User: The target is a 2TM domain-containing protein from Pseudomonadota.

Target sequence: MTDDAELRRLAVRRADMKLGFRTHLMAYAIVNAGLALINILTSPGDWWVQWPMFGWGLGLVAHGAVVYFDGEGVRDRMIEAELEKLRQKR

Starting minibinder: GLHPHGGGGDDDEEEEKKLRRVIMLLISYLISAAGLIRTLTFYLPVREEVKEEPSERSLKAHKILKIIVILSIIHHIIQIILIIKAIIDYLN

In silico complex, binder last:
């Protein structure tokens, strides 16, 4: 049975992962708004912004899938990779 | 033989428009490629996780990410076709 300190640690990590996704979503929204404005100002009626919007949007959905469906698994693998790097740097 | 000579303005504007379309589609492709690279940075660790220690959650994530990778590849193929068409239109 996991004690209270361990449950708190897991909760903090999950909150951090969700915050990282929220930051990615905000950046995506800001960038796409800027690209749409450029499309309107430079070539109204000749829409090109949908192509990068969809391409980068797939990356955003991939981020969400990891955060909300995989949770701890990718985190554990990233931790092991960083630990190995730190061990070698010693 | 029926091409007006020296008439300039409309031909220049149309050529500029075709070139702008080629340039914007090329830039759009590069941004989409960054999206594919980002997608792979999430897909590859999950694929390795499923090989070593499958779980209900990691199998769901793997399935979703594989679909996203396939969609991203199809999206890039469509963009390449559009770029080729735009280049042909500009050269003709």
């Amino acid at each position: 049975m996991t004690d209270d300190a361990e449950l708190r640690r897991l909760a903090v990590r999950r909150a951090d992962m969700k915050l990282g996704f929220r930051t990615h979503l905000m950046a995506y929204a800001i960038v796409n708004a800027g690209l749409a404005l450029i499309n309107i100002l430079t070539s109204p009626g000749d829409w090109w912004v949908q192509w990068p919007m969809f391409g980068w949007g797939l990356g955003l959905v991939a981020h969400g899938a990891v955060v909300y469906f995989d949770g701890e698994g990718v985190r554990d693998r990233m931790i092991e990779a960083e630990l190995e790097k730190l061990r070698q740097k010693r | 033989g029926l091409h007006p000579h020296g008439g300039g303005g409309d031909d220049d504007e149309e050529e500029e428009k075709k070139l702008r379309r080629v340039i914007m589609l090329l830039i759009s492709y590069l941004i989409s490629a960054a999206g594919l690279i980002r997608t792979l940075t999430f897909y590859l660790p999950v694929r390795e996780e499923v090989k070593e220690e499958p779980s209900e959650r990691s199998l769901k994530a793997h399935k979703i990410l594989k679909i996203i990778v396939i969609l991203s590849i199809i999206h890039h193929i469509i963009q390449i076709i559009l770029i080729i068409k735009a280049i042909i239109d500009y050269l003709n």

Reply: All structures and binding changes here are computed rather than measured, and reflect how a structure prediction model rates each variant's interface.

User: What does E48M do? Binder E48, in helix 1, only grazes target R77.

Reply: Predicted affinity is essentially unchanged, so the starting design remains the baseline. The methionine finds no steady partner, and the glutamate's marginal contact probably contributes little.

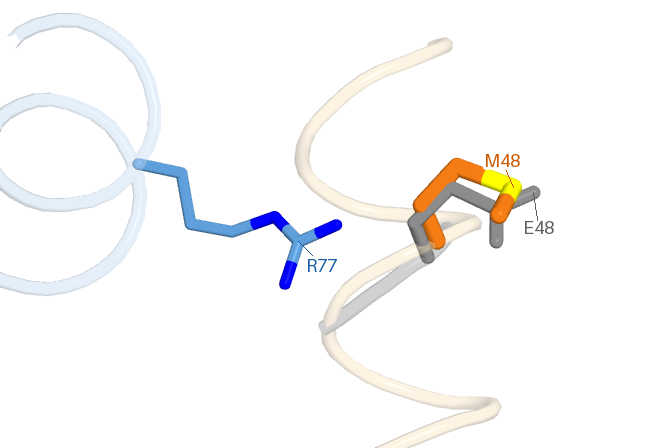
E48M beside target R77, with the old side chain in gray, the new one in orange and target residues in blue. Dashes in these pictures mark polar contacts in a single prediction; a bond that most other predictions lack is treated as absent in the text.

User: What about A34I with T39A, both in helix 1? Binder A34 has no consistent target contact, while T39 rests against target A62.

Reply: The pair is predicted to stabilize the complex and becomes the baseline. Binder I34 also lacks a steady partner, A39 lightly brushes target G59 and A62, and binder L65 gains contact with target V66. A smaller residue at 39 may let the helices settle closer, but neither substitution can be credited separately.

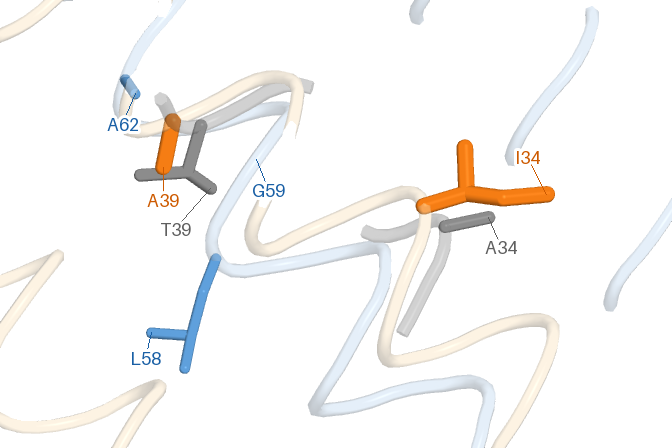
T39A and A34I, with target L58, G59 and A62.

User: Binder R21, in helix 1, forms a salt bridge with target D46. How does R21K fare?

Reply: It is about as likely to bind, by the model, and the baseline stays. Lysine lies against target D46 and preserves the salt bridge, suggesting that either positive side chain serves here.

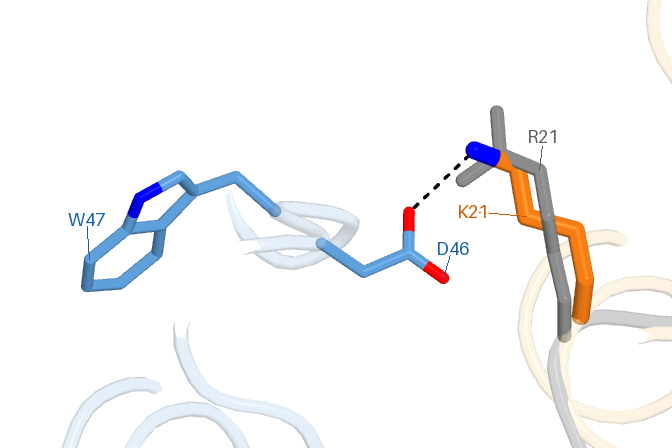
R21K, with target D46 and W47.

User: And S32Y? This serine in binder helix 1 hydrogen-bonds to the backbone of target W51.

Reply: Predicted affinity is far lower, so S32 stays. The model cannot place this variant on the target with confidence, leaving no new contacts to interpret. Plausibly, a tyrosine ring cannot fit where serine approaches the target backbone so closely.

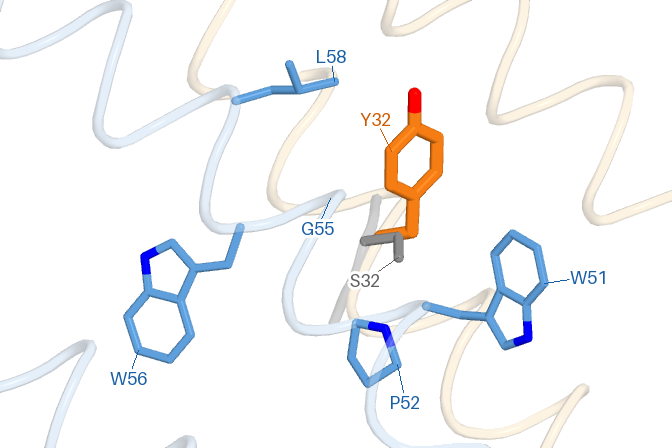
S32Y, with target W51, P52, G55, W56 and L58.

User: Binder R20, in helix 1, hydrogen-bonds to the backbone of target T42. What happens with R20N?

Reply: Affinity is expected to hold roughly steady, and the baseline is unchanged. The shorter asparagine makes no lasting target contact, so that hydrogen bond appears dispensable.

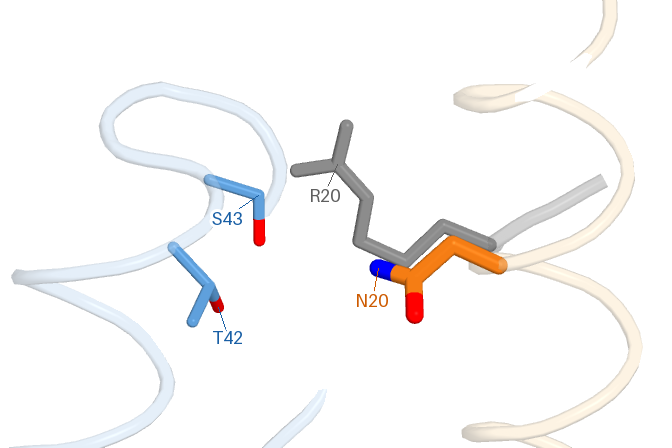
R20N, with target T42 and S43.

User: In helix 2, binder L65 sits against target A62 and V66. What does L65F do?

Reply: It is expected to enhance affinity and joins the baseline. Phenylalanine keeps those partners and adds target A65, probably because its broad ring covers more of this nonpolar patch. Nearby shifts may also matter. Binder A61 meets target F69, and binder R57 trades backbone hydrogen bonds with target Y68 and F69 for contact with E72 and G73. Binder E49 also no longer lies near the like charge of target D70.

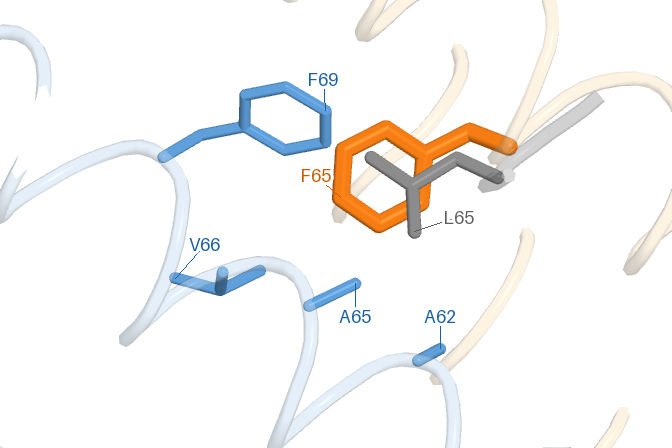
L65F, with target A62, A65, V66 and F69.

User: How about F42L? Binder F42, in helix 1, lies across target A62, H63 and V66.

Reply: This is predicted to destabilize the complex severely, so F42 stays. Leucine retains target A62 and V66 but misses H63. Binder R57 and A61 lose their recently gained contacts, and binder E49 and A61 now lie near target D70. The aromatic ring may hold this end of the interface in position.

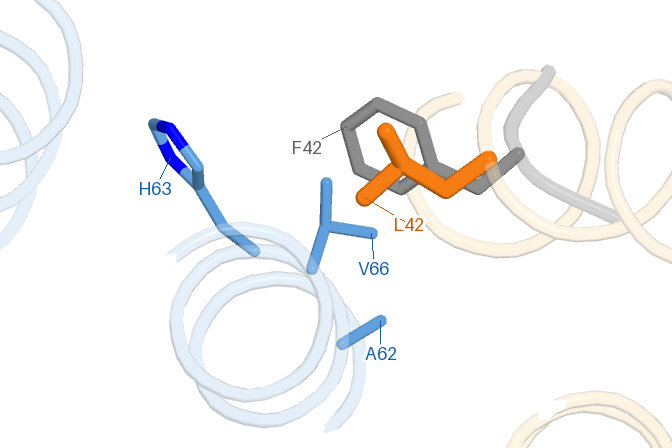
F42L, with target A62, H63 and V66.

User: Binder S72, in helix 2, makes only glancing contact with target L58. What comes of S72L?

Reply: The variant is much less likely to bind, by the model, and is dropped. Leucine contacts target G55 and L58, and binder I34 reaches target W56. However, binder S32 loses target G55, and binder R57 loses target E72 and G73. The added bulk may wedge the helices out of their close fit.

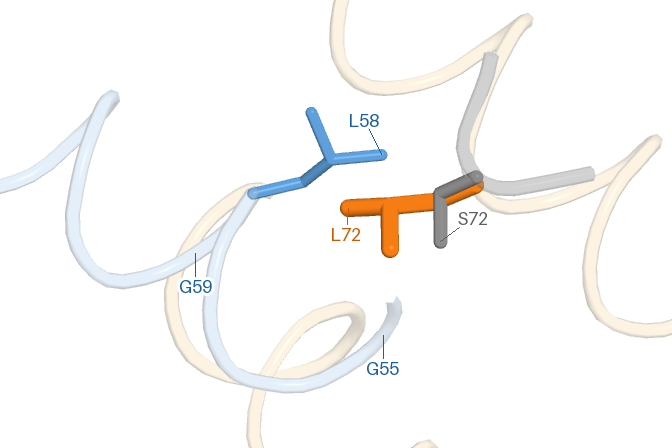
S72L, with target G55, L58 and G59.

User: Suppose F42L comes with L82E. Binder F42 touches target A62, H63 and V66, and binder L82, in helix 2, touches target W51.

Reply: Predicted affinity is lower, and the baseline stands. Both new residues keep those partners, including H63 this time. Binder R21 gains a hydrogen bond to the backbone of target W47, while binder L25 and H75 meet target W48 and G55, respectively. F42L is the likelier cause given its result alone, though these contacts do not explain the decline.

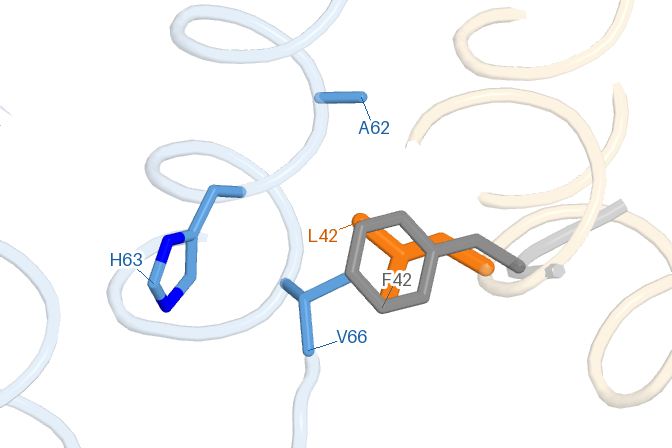
F42L in the paired variant, with target A62, H63 and V66.

User: What about reversing a charge with R38E? Binder R38, in helix 1, just skims target G59 and H63.

Reply: Predicted affinity is higher, making this the new baseline. Glutamate hydrogen-bonds to target H24 and settles against G59, while binder I34 gains contact with target W56. A shorter side chain that accepts hydrogen bonds probably suits this histidine-flanked spot better than arginine does.

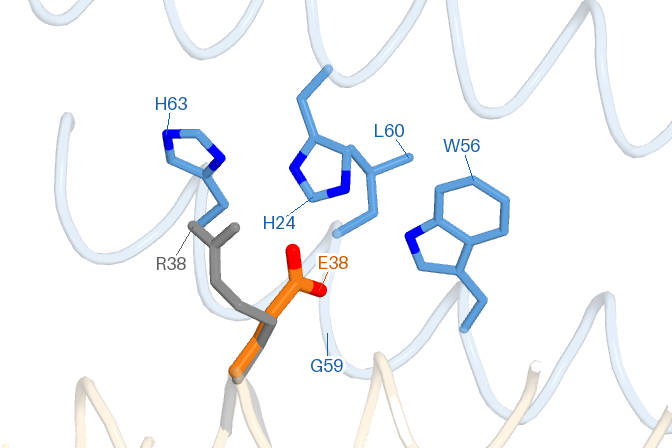
R38E, with target H24, W56, G59, L60 and H63.

User: What does L82E do by itself, given that binder L82 leans on target W51?

Reply: The model sees no real change in affinity, so the baseline keeps L82. Glutamate still touches target W51, perhaps through its nonpolar stem, and binder R21 again bonds to the backbone of target W47. This supports F42L as the liability in the earlier pair.

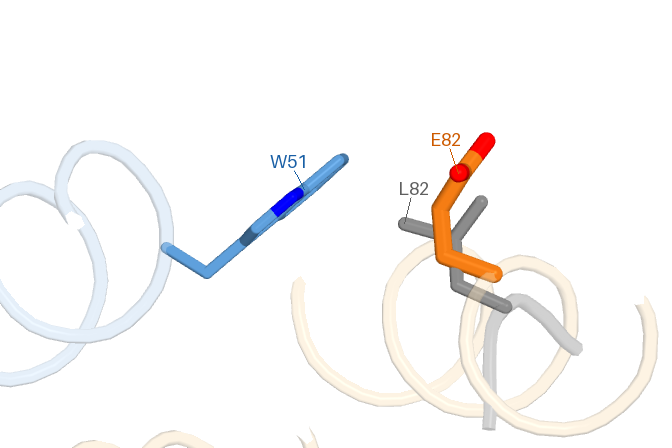
L82E, with target W51.

User: And F42I with R57P? Binder F42 covers target A62, H63 and V66, while binder R57, in helix 2, meets target E72 and G73.

Reply: Together they are expected to reduce affinity, and neither is kept. Isoleucine holds target A62 and V66 without H63, proline contacts target V74, and binder K60 and A61 lose target F69. Removing the ring could be responsible, as could proline's constraint on the helix backbone.

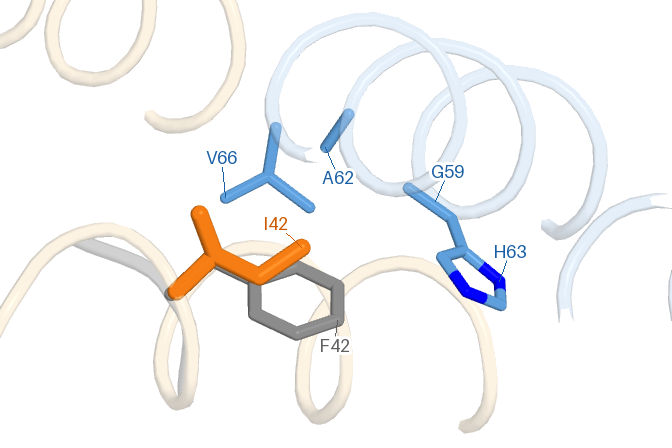
F42I, with target G59, A62, H63 and V66.

User: How does S72L behave now that the baseline carries E38? Binder S72 still only brushes target L58.

Reply: It is predicted to destabilize the complex, though by a smaller margin than before, and S72 stays. Leucine again meets target G55 and L58, while binder S32 loses G55 and binder L71 loses L58. The repeated loss at target G55 suggests crowding.

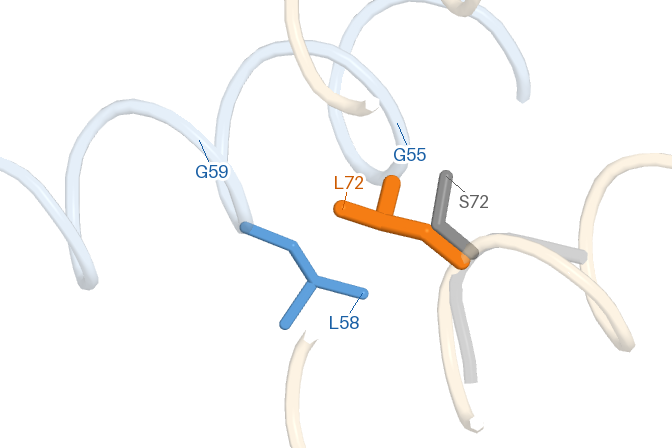
S72L in the E38 baseline, with target G55, L58 and G59.

User: Binder L71, in helix 2, also contacts target L58. What is the effect of L71K?

Reply: Predicted affinity stays about level, and the baseline is retained. Lysine still reaches target L58, presumably using its hydrocarbon stretch while its charge points away.

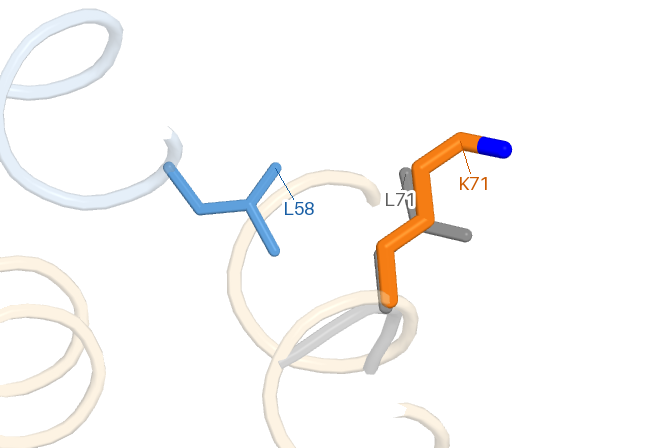
L71K, with target L58.

User: What about S28W with R57Y? Binder S28, in helix 1, sits against target P52, and binder R57 against target E72 and G73.

Reply: By the model, this variant is far less likely to bind, and it is set aside. Tryptophan touches target L35, W48 and P52, and tyrosine touches target F69, R75 and M78. Binder E49 gains a salt bridge with target R75, but binder E56, now against target M78, nears the like charge of target E82. Binder R20, I31 and K60 lose target T42, W56 and F69, respectively. Either ring, or both, may shift the binder out of its fit despite the new contacts.

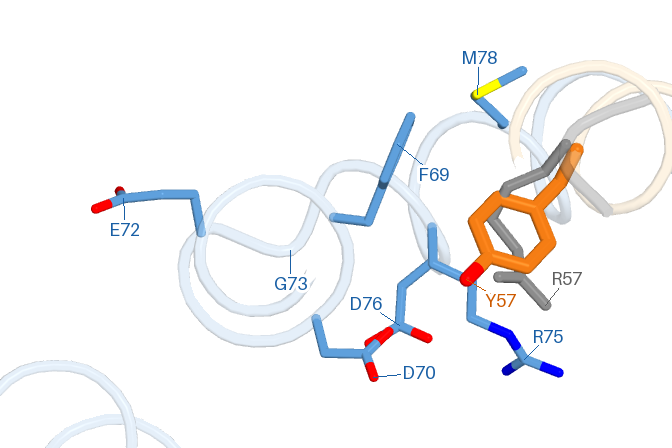
R57Y, with target residues including F69, E72, G73, R75 and M78.

User: In helix 2, binder I68 nestles among target L58, V61 and A62, and binder S72 grazes L58. How does I68F with S72M do?

Reply: A large drop in affinity is predicted, so the baseline holds. Phenylalanine keeps only target V61, while methionine lies against L58. Binder E38, F42 and R57 lose target G59, A62 and E72, respectively, and binder E49 again approaches target D70. Overfilling seems likely, though the blame cannot be divided between the substitutions.

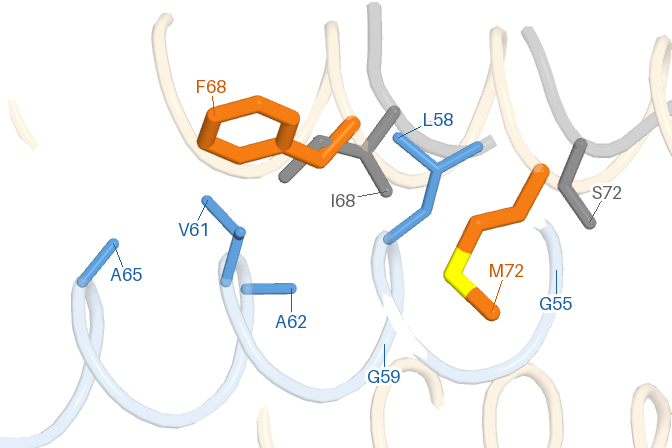
I68F and S72M, with target G55, L58, G59, V61, A62 and A65.

User: Binder A61, in helix 2, touches target F69. What does A61L bring?

Reply: It is expected to reduce affinity, so A61 stays. Leucine still meets target F69, but binder F65 loses target A65. The larger side chain may prop this stretch of helix away from the target.

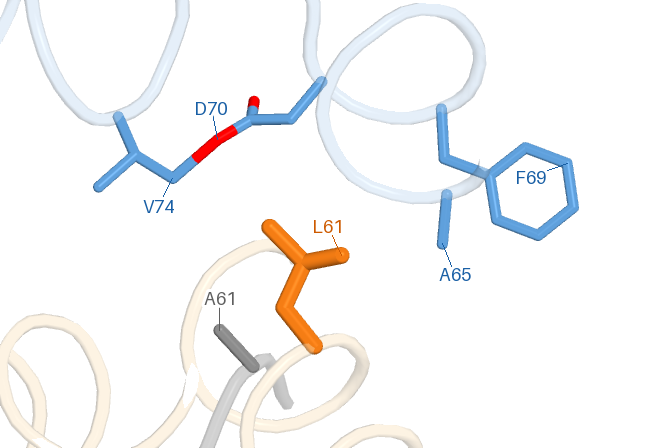
A61L, with target A65, F69, D70 and V74.

User: Which design comes out best overall?

Reply: The baseline carrying A34I, R38E, T39A and L65F does. Its predicted affinity is far higher than the starting design's, and its interface is modelled with confidence.

Final sequence: GLHPHGGGGDDDEEEEKKLRRVIMLLISYLISAIGLIEALTFYLPVREEVKEEPSERSLKAHKIFKIIVILSIIHHIIQIILIIKAIIDYLN

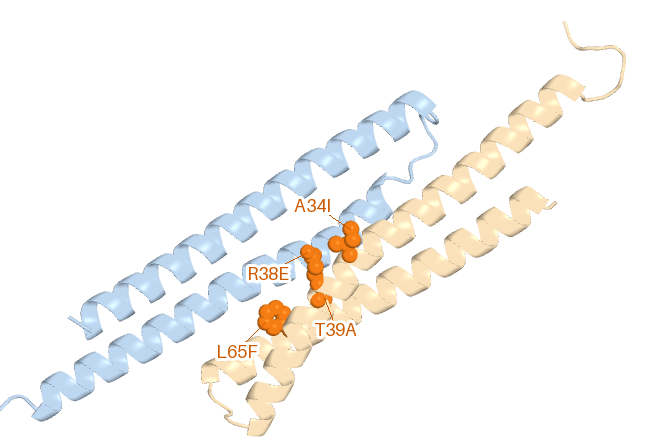
The whole final complex, with the target in pale blue, the binder in pale orange and side chains that differ from the start as orange spheres.

User: What does this target want from a binder?

Reply: The predictions favor a close, largely nonpolar fit along the target helix from W51 to F69. Aromatic rings at binder 42 and 65 cover the patch around target A62 and V66, while aliphatic binder I68 fits against target L58, V61 and A62. At binder 38, glutamate that can hydrogen-bond to target H24 is favored over arginine. I34 and A39 are supported only as a pair.

Binder S32 and H75 hydrogen-bond to the backbone of target W51, and binder I78, Q79 and L82 gather around that tryptophan. Binder M24, I31 and I64 add nonpolar contacts, though no variant tests them. Binder positions 20, 21, 48, 71 and 82 tolerate the substitutions tried, with no predicted gain.

The predictions also favor small side chains at binder 32, 61 and 72. They argue against adding bulk there, replacing the ring at 42, or introducing the pairs S28W with R57Y and I68F with S72M. Against this glycine- and alanine-rich helix face, a larger residue can gain contacts of its own while costing the binder others elsewhere.